Scientist: Our target is a DUF86 domain-containing protein from Caldicellulosiruptor: MSGREVIIDKISKIMFRIKRIERFKYITFEDFKDNSNIQDVVAYNLLLIAQNLISLCNRIIAEKQFEVPENFEDIPEILANKKVISDASSVFIKKMIDLRNTIVYGYAQLDLNVAYDILKNDLNKLENVLKEIVDYLKI

The starting design is a 66-residue minibinder: LYFTREELEELLAEMERRGMDGAKELLKRFLAKRSPDDAKAIFNAARFSAETDDAEVFRLYAKQFQ

Backbone model:
């Protein structure tokens, strides 16, 4: 696949995962806390969203020949400095990096409050990151 | 060096587990050449390629060090 096709595929995978959890957007916290099946679906898809978002951003940096990141937090910072994304989107991606690292490095299970907050309040921010990237790359 | 031997061995093992044999061999060649000004950047390029499961990322970054 070309670099453009790979980027489009990564965007599509993120959108698929957003759609999988969007149906639970209006759940109350009490119902979320009491339903382990919904908790598992949301947590799994948020992890995959975070991983695909990091992968997408890192691929753009590499394709554009920007500087090599030193740590995960540099990834959104480089893109914001290059005007690929807004500063607000950079802050949001750092939040998603923190989520991913907590889970992947085994420090703790996903905090239900964090997962619920992202589900309720942050899906539009995630879609906005993708829109900013699409606009920058003219795809 | 900007990374420990243990960190390098862990990275090489991870690249092998992910089937990134081409990228793994490219990393070995770059580190064997001892690109002294960029050793940390080379290691990080390979690390982020492995951790994001995208072998092409390291090859793209590697263009900066040729």

How does it sit?

Colleague: Every structure and binding outcome here is predicted, not measured. The binder docks through helices 3 and 4. Its Phe48 lies against the target's Pro69 to Phe72 stretch, while its Tyr61 nestles among target Ile61, Ala62, Val68 and Pro69 and hydrogen-bonds to target Asn58. Between the helices, binder Asp54 forms salt bridges with target Lys10 and Arg59.

Scientist: Is the p.Leu60Phe + p.Tyr61Leu variant a stronger binder than the start?

Colleague: No, it is predicted to be far weaker. In helix 4, leucine keeps some of Tyr61's packing but loses target Pro69 and the Asn58 hydrogen bond, while Phe60 leaves target Arg59. Either substitution could be responsible.

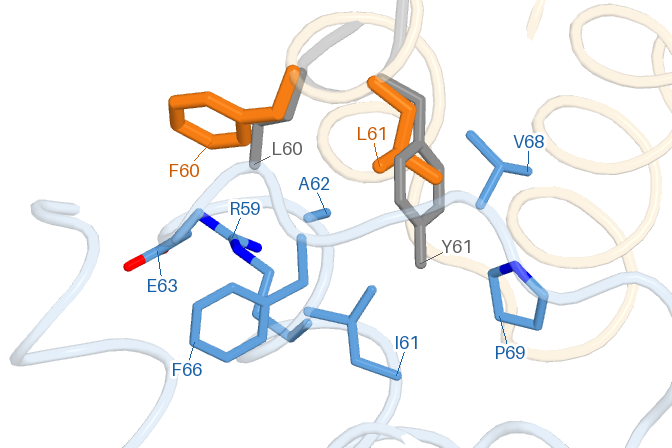
Binder p.Leu60Phe + p.Tyr61Leu, old side chains gray and new ones orange, with target Arg59, Ala62, Val68 and Pro69 in blue. Each close-up shows one of several predicted models, with close polar atoms joined by dashes; some don't hold up in repeat predictions, and the text doesn't count them.

Scientist: True or false: p.Lys40Asp + p.Val57Ala would outperform the starting design.

Colleague: True, as modelled, and it becomes the current lead. Position 40 in helix 3 gives up its salt bridge to target Glu70, and Ala57 in helix 4 only grazes target Arg59 and Ala62, where valine packed. However, binder Glu51 gains a salt bridge to target Arg100, and Tyr61 settles against target Asn58. The smaller alanine may let its neighbours seat better.

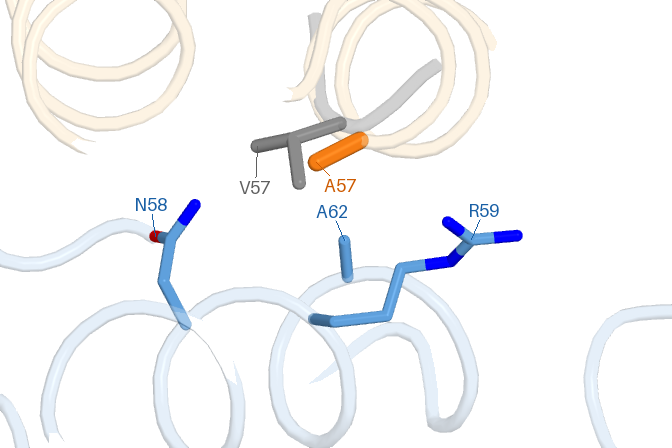
Binder p.Val57Ala with target Asn58, Arg59 and Ala62.

Scientist: Is p.Phe48Leu + p.Tyr61Lys better, worse or the same as the current lead?

Colleague: Far worse, by prediction. The binder adopts a different pose, with Leu48 against target Gln51 and Lys61 finding no stable partner. Removing both rings, and offering a charge to a largely nonpolar patch, probably undermines the original seating.

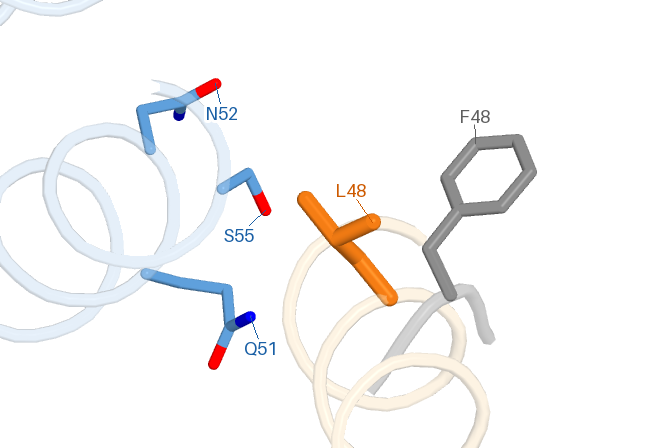
Binder p.Phe48Leu with target Gln51, Asn52 and Ser55, the old binder superimposed on the new pose.

Scientist: What is the expected outcome of p.Asn44Lys + p.Phe48Tyr?

Colleague: Likely comparable to the current lead, which stays. In helix 3, Lys44 turns a glancing contact into a salt bridge with target Glu70. Tyr48 hydrogen-bonds to the target loop's backbone but loses packing against target Glu70 and Ile75, and binder Arg47 and Tyr61 lose bonds to the target backbone. Gains and losses may cancel.

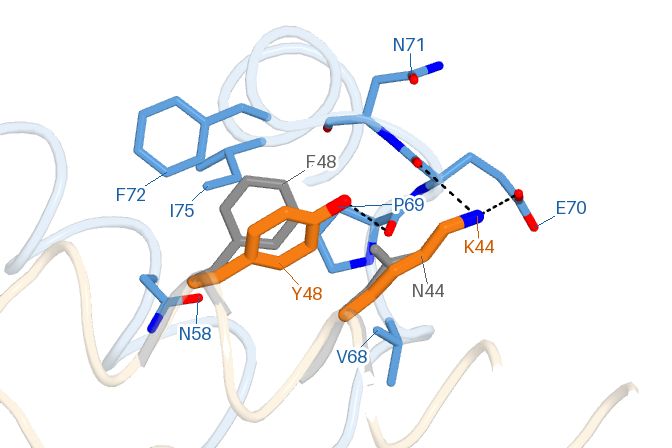
Binder p.Asn44Lys + p.Phe48Tyr with target Pro69, Glu70, Asn71 and Phe72.

Scientist: Would p.Tyr2Lys + p.Ala41Lys make the binder better?

Colleague: Probably, yes; the prediction improves, so both are carried forward. Loop position 2, previously without a steady contact, now skims target Glu70, while Lys41 in helix 3 brushes target Val68 as alanine did. Binder Glu51 adds a backbone hydrogen bond to target Gln51. Positive charge near the target's glutamate may help, but these light contacts explain little.

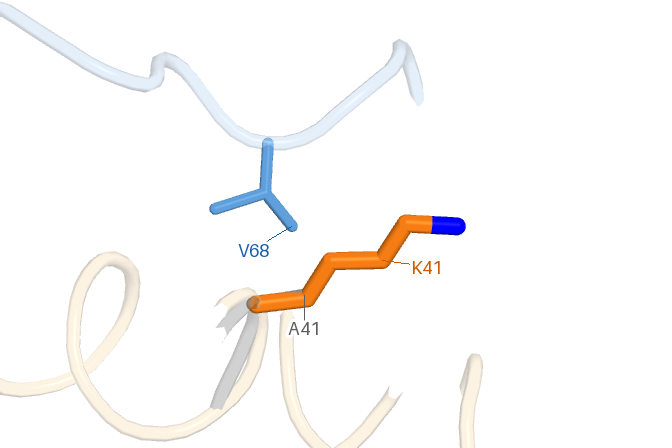
Binder p.Ala41Lys with target Val68.

Scientist: How would you describe the impact of p.Glu51Ile + p.Ala57Trp on binding?

Colleague: Strongly negative, according to the model. Ile51 in helix 3 still touches target Phe72 but cannot make glutamate's polar links to target Arg100 and Tyr105. Trp57 presses against target Asn58, Ala62 and Val68, and the pose shifts, taking binder Phe48 off target Phe72. Lost charge and added bulk are both plausible causes.

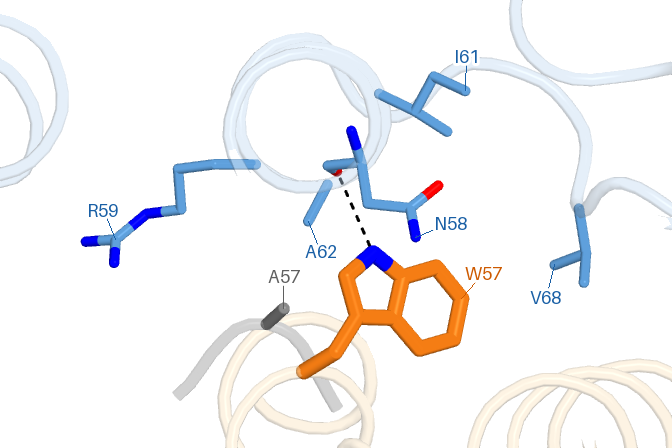
Binder p.Ala57Trp with target Asn58, Ala62 and Val68.

Scientist: Is the p.Phe48Leu + p.Gln66Glu variant stronger than the current lead?

Colleague: No, it is predicted to be equivalent and is not kept. Leu48 holds target Pro69, Asn71 and Phe72 while releasing Glu70 and Ile75. The binder's terminal residue 66 has no lasting contact either way. Leucine's tolerance here points to p.Tyr61Lys as the likelier problem in the third round.

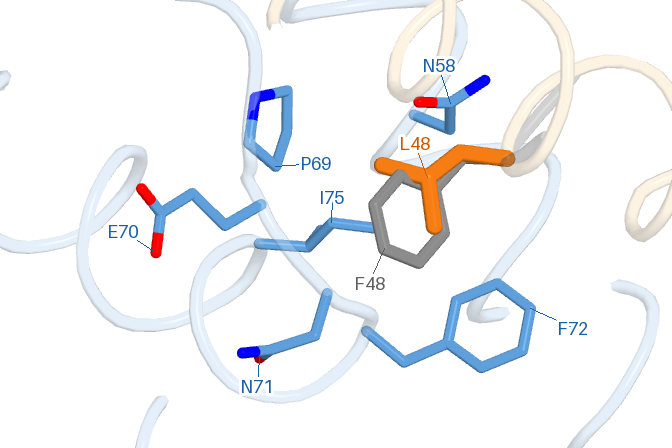
Binder p.Phe48Leu with target Pro69, Asn71, Phe72 and Ile75.

Scientist: True or false: p.Arg34Ala + p.Leu60Asn would outperform the current lead.

Colleague: False, the two are expected to tie, so the lead stands. Binder loop position 34 engages the target in neither form. Asn60 loses leucine's packing against target Arg59 but keeps target Ala62, Glu63 and the backbone bond to Gln65, suggesting that a hydrophobic side chain is optional here.

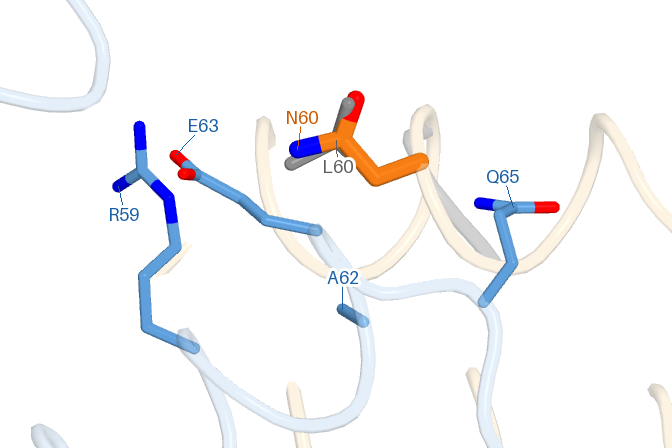
Binder p.Leu60Asn with target Arg59, Ala62, Glu63 and Gln65.

Scientist: Is p.Thr52Tyr + p.Ala57Trp better, worse or the same?

Colleague: Far worse in the prediction. In the lead, Thr52 of helix 3 fits against target Ile54 and Ser55, and Ala57 just skirts the same target helix. The variant cannot be placed reliably, so its contacts are unknown. Crowding by two large rings is a reasonable guess.

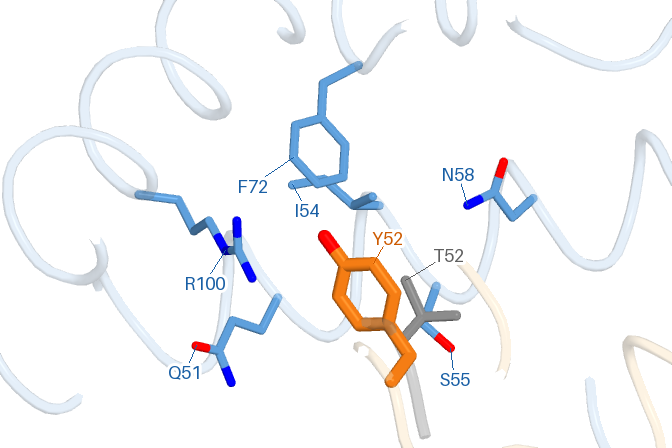
Binder p.Thr52Tyr with target Ile54, Ser55 and Phe72.

Scientist: What should we expect from p.Tyr61Ala + p.Phe65Ile?

Colleague: Binding is expected to be greatly impaired. Ala61 abandons tyrosine's hydrogen bonds to target Asn58 and its broad packing, scarcely reaching target Ala62 and Gln65. Further along helix 4, Ile65 preserves phenylalanine's contact with target Val68. The missing tyrosine is the likelier cause, though this round does not isolate it.

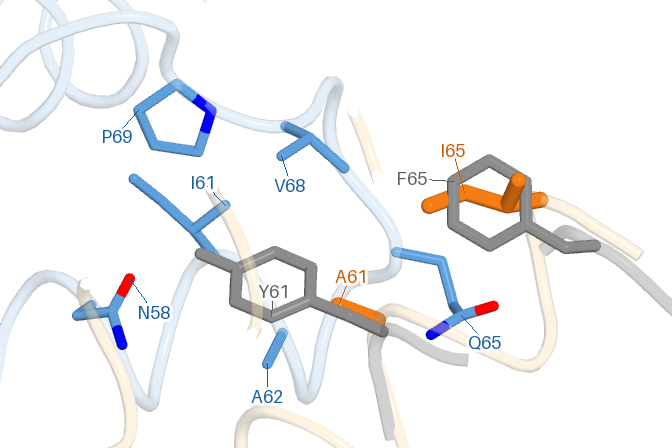
Binder p.Tyr61Ala + p.Phe65Ile with target Asn58, Ala62, Gln65 and Val68.

Scientist: Would p.Leu60Val + p.Lys63Glu improve the binder?

Colleague: Probably not; predicted binding looks unchanged, and neither is kept. Val60 still rests on target Ala62 and Glu63, though it loses target Arg59 and the Gln65 backbone bond. Position 63 of helix 4 only brushes target Gln65 with either charge, which may be why the reversal is tolerated.

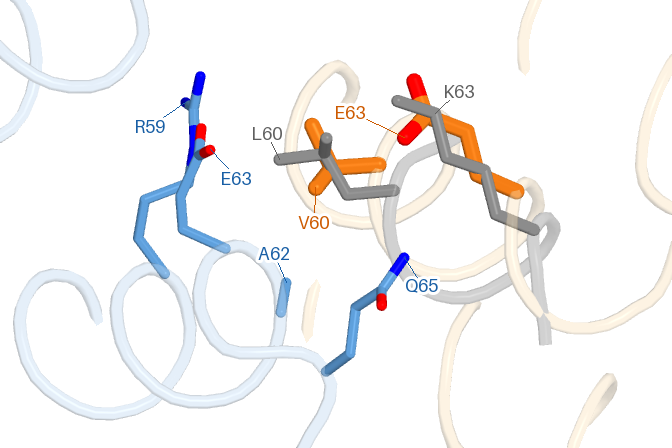
Binder p.Leu60Val + p.Lys63Glu with target Arg59, Ala62, Glu63 and Gln65.

Scientist: What impact does p.Lys41Val + p.Phe48Asn have?

Colleague: Negligible, the model suggests, so the lead remains. Val41 sits more closely against target Val68 than lysine did. Asn48 sheds most of the ring's packing but keeps target Phe72 and hydrogen-bonds to the backbone of target Pro69. New contacts, including a salt bridge from binder Lys2 to target Glu70, may compensate.

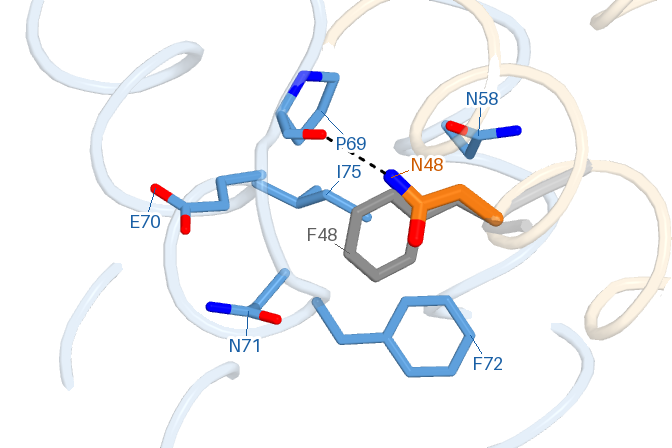
Binder p.Phe48Asn with target Pro69, Phe72 and Ile75.

Scientist: Does p.Lys41Arg + p.Lys63Gly give a stronger binder?

Colleague: No, it is computed to be equivalent and is set aside. Arg41 retains the positive charge and leans more fully on target Val68, while Gly63, like lysine, hardly meets target Gln65. The remaining contacts are unchanged, consistent with both positions being peripheral.

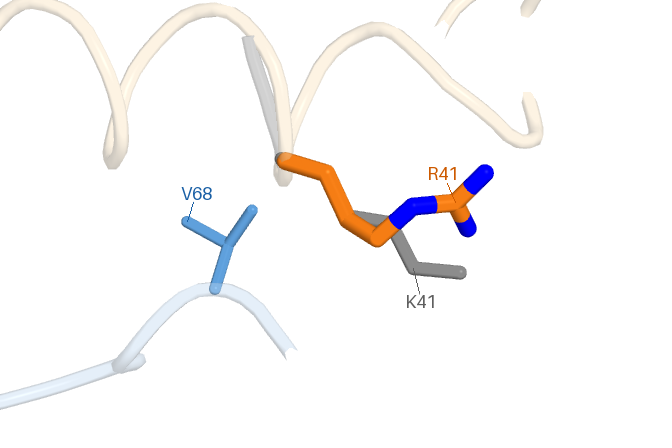
Binder p.Lys41Arg with target Val68.

Scientist: True or false: p.Phe30Leu + p.Glu51Asp would outperform the current lead.

Colleague: True, by prediction, and it becomes the new lead. Asp51 keeps glutamate's contacts with target Phe72, Arg100 and Tyr105, dropping the backbone bond to target Gln51. Position 30 in helix 2 has no steady target contact before or after. A shorter, less flexible acid or an adjustment within the binder might help, but the contacts do not explain the gain.

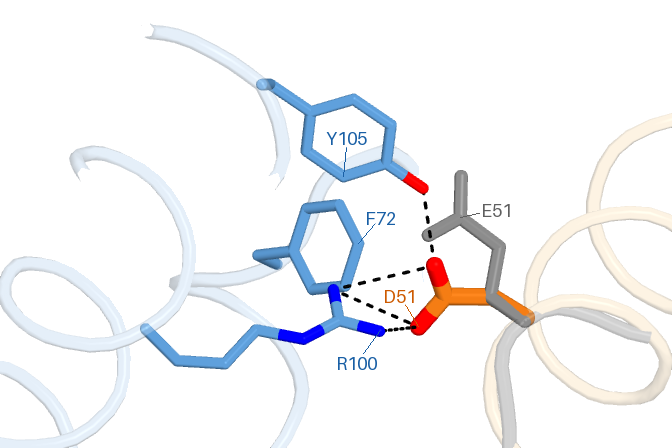
Binder p.Glu51Asp with target Phe72, Arg100 and Tyr105.

Scientist: Does p.Lys41Phe + p.Tyr61Asn come out better, worse or the same?

Colleague: Far worse, as modelled. Phe41 loosens lysine's contact with target Val68. Asn61 retains target Ala62 and Val68 but loses target Asn58, Ile61 and Pro69, and binder Gln64 and Phe65 also lose their holds. A short polar side chain apparently cannot replace tyrosine's reach and surface.

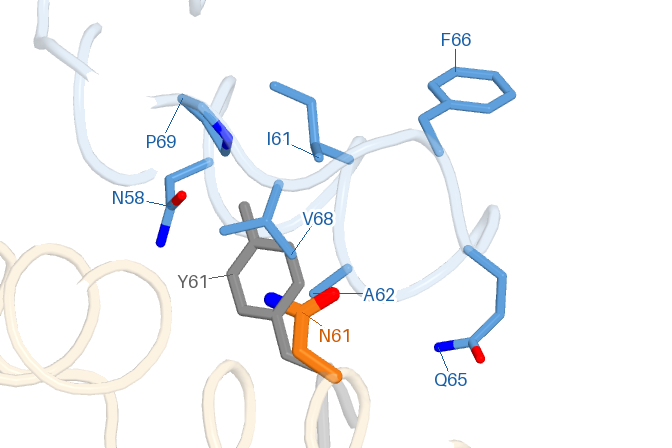
Binder p.Tyr61Asn with target Asn58, Ile61, Ala62, Val68 and Pro69.

Scientist: What is the expected outcome of p.Asp54Arg + p.Glu56Ser?

Colleague: Likely much impaired relative to the current lead. Reversing the charge at loop position 54 removes salt bridges to target Lys10 and Arg59, while Ser56 in helix 4 forfeits glutamate's bridge to that same arginine. The pose shifts, leaving binder Arg54 near the similarly charged target Arg100. This basic patch seems to need acidic partners.

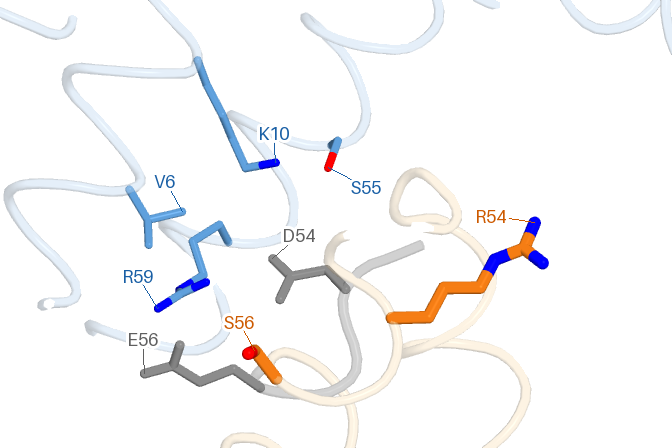
Binder p.Asp54Arg + p.Glu56Ser with target Lys10, Ser55 and Arg59.

Scientist: Which design ranks best overall?

Colleague: The one carrying p.Tyr2Lys + p.Phe30Leu + p.Lys40Asp + p.Ala41Lys + p.Glu51Asp + p.Val57Ala: LKFTREELEELLAEMERRGMDGAKELLKRLLAKRSPDDADKIFNAARFSADTDDAEAFRLYAKQFQ

It is predicted to bind far better than the start, with a confidently modelled interface.

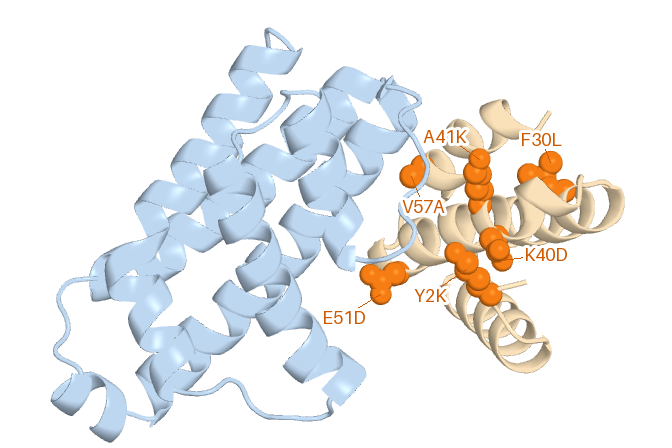
The final complex, target pale blue and binder pale orange, with side chains that differ from the start as orange spheres.

Scientist: So what does this target want from a binder?

Colleague: The predictions favor tyrosine at binder position 61, covering target Ile61, Ala62, Val68 and Pro69 while bonding to target Asn58. Every variant replacing it ranks far worse, although substitutions always come in pairs, so individual roles are inferred. They also favor acids at binder positions 54 and 56 for the target's Lys10 and Arg59 patch, and at 51, facing target Arg100 and Tyr105. Compact residues, threonine and alanine, suit binder positions 52 and 57.

Binder position 48 packs broadly as phenylalanine, yet variants with tyrosine, leucine or asparagine can tie while still touching target Phe72. Binder positions 41, 60 and 63 also allow some variety. The changes the predictions disfavor are removing Tyr61, stripping or reversing those acidic charges, and putting large rings at 52 and 57.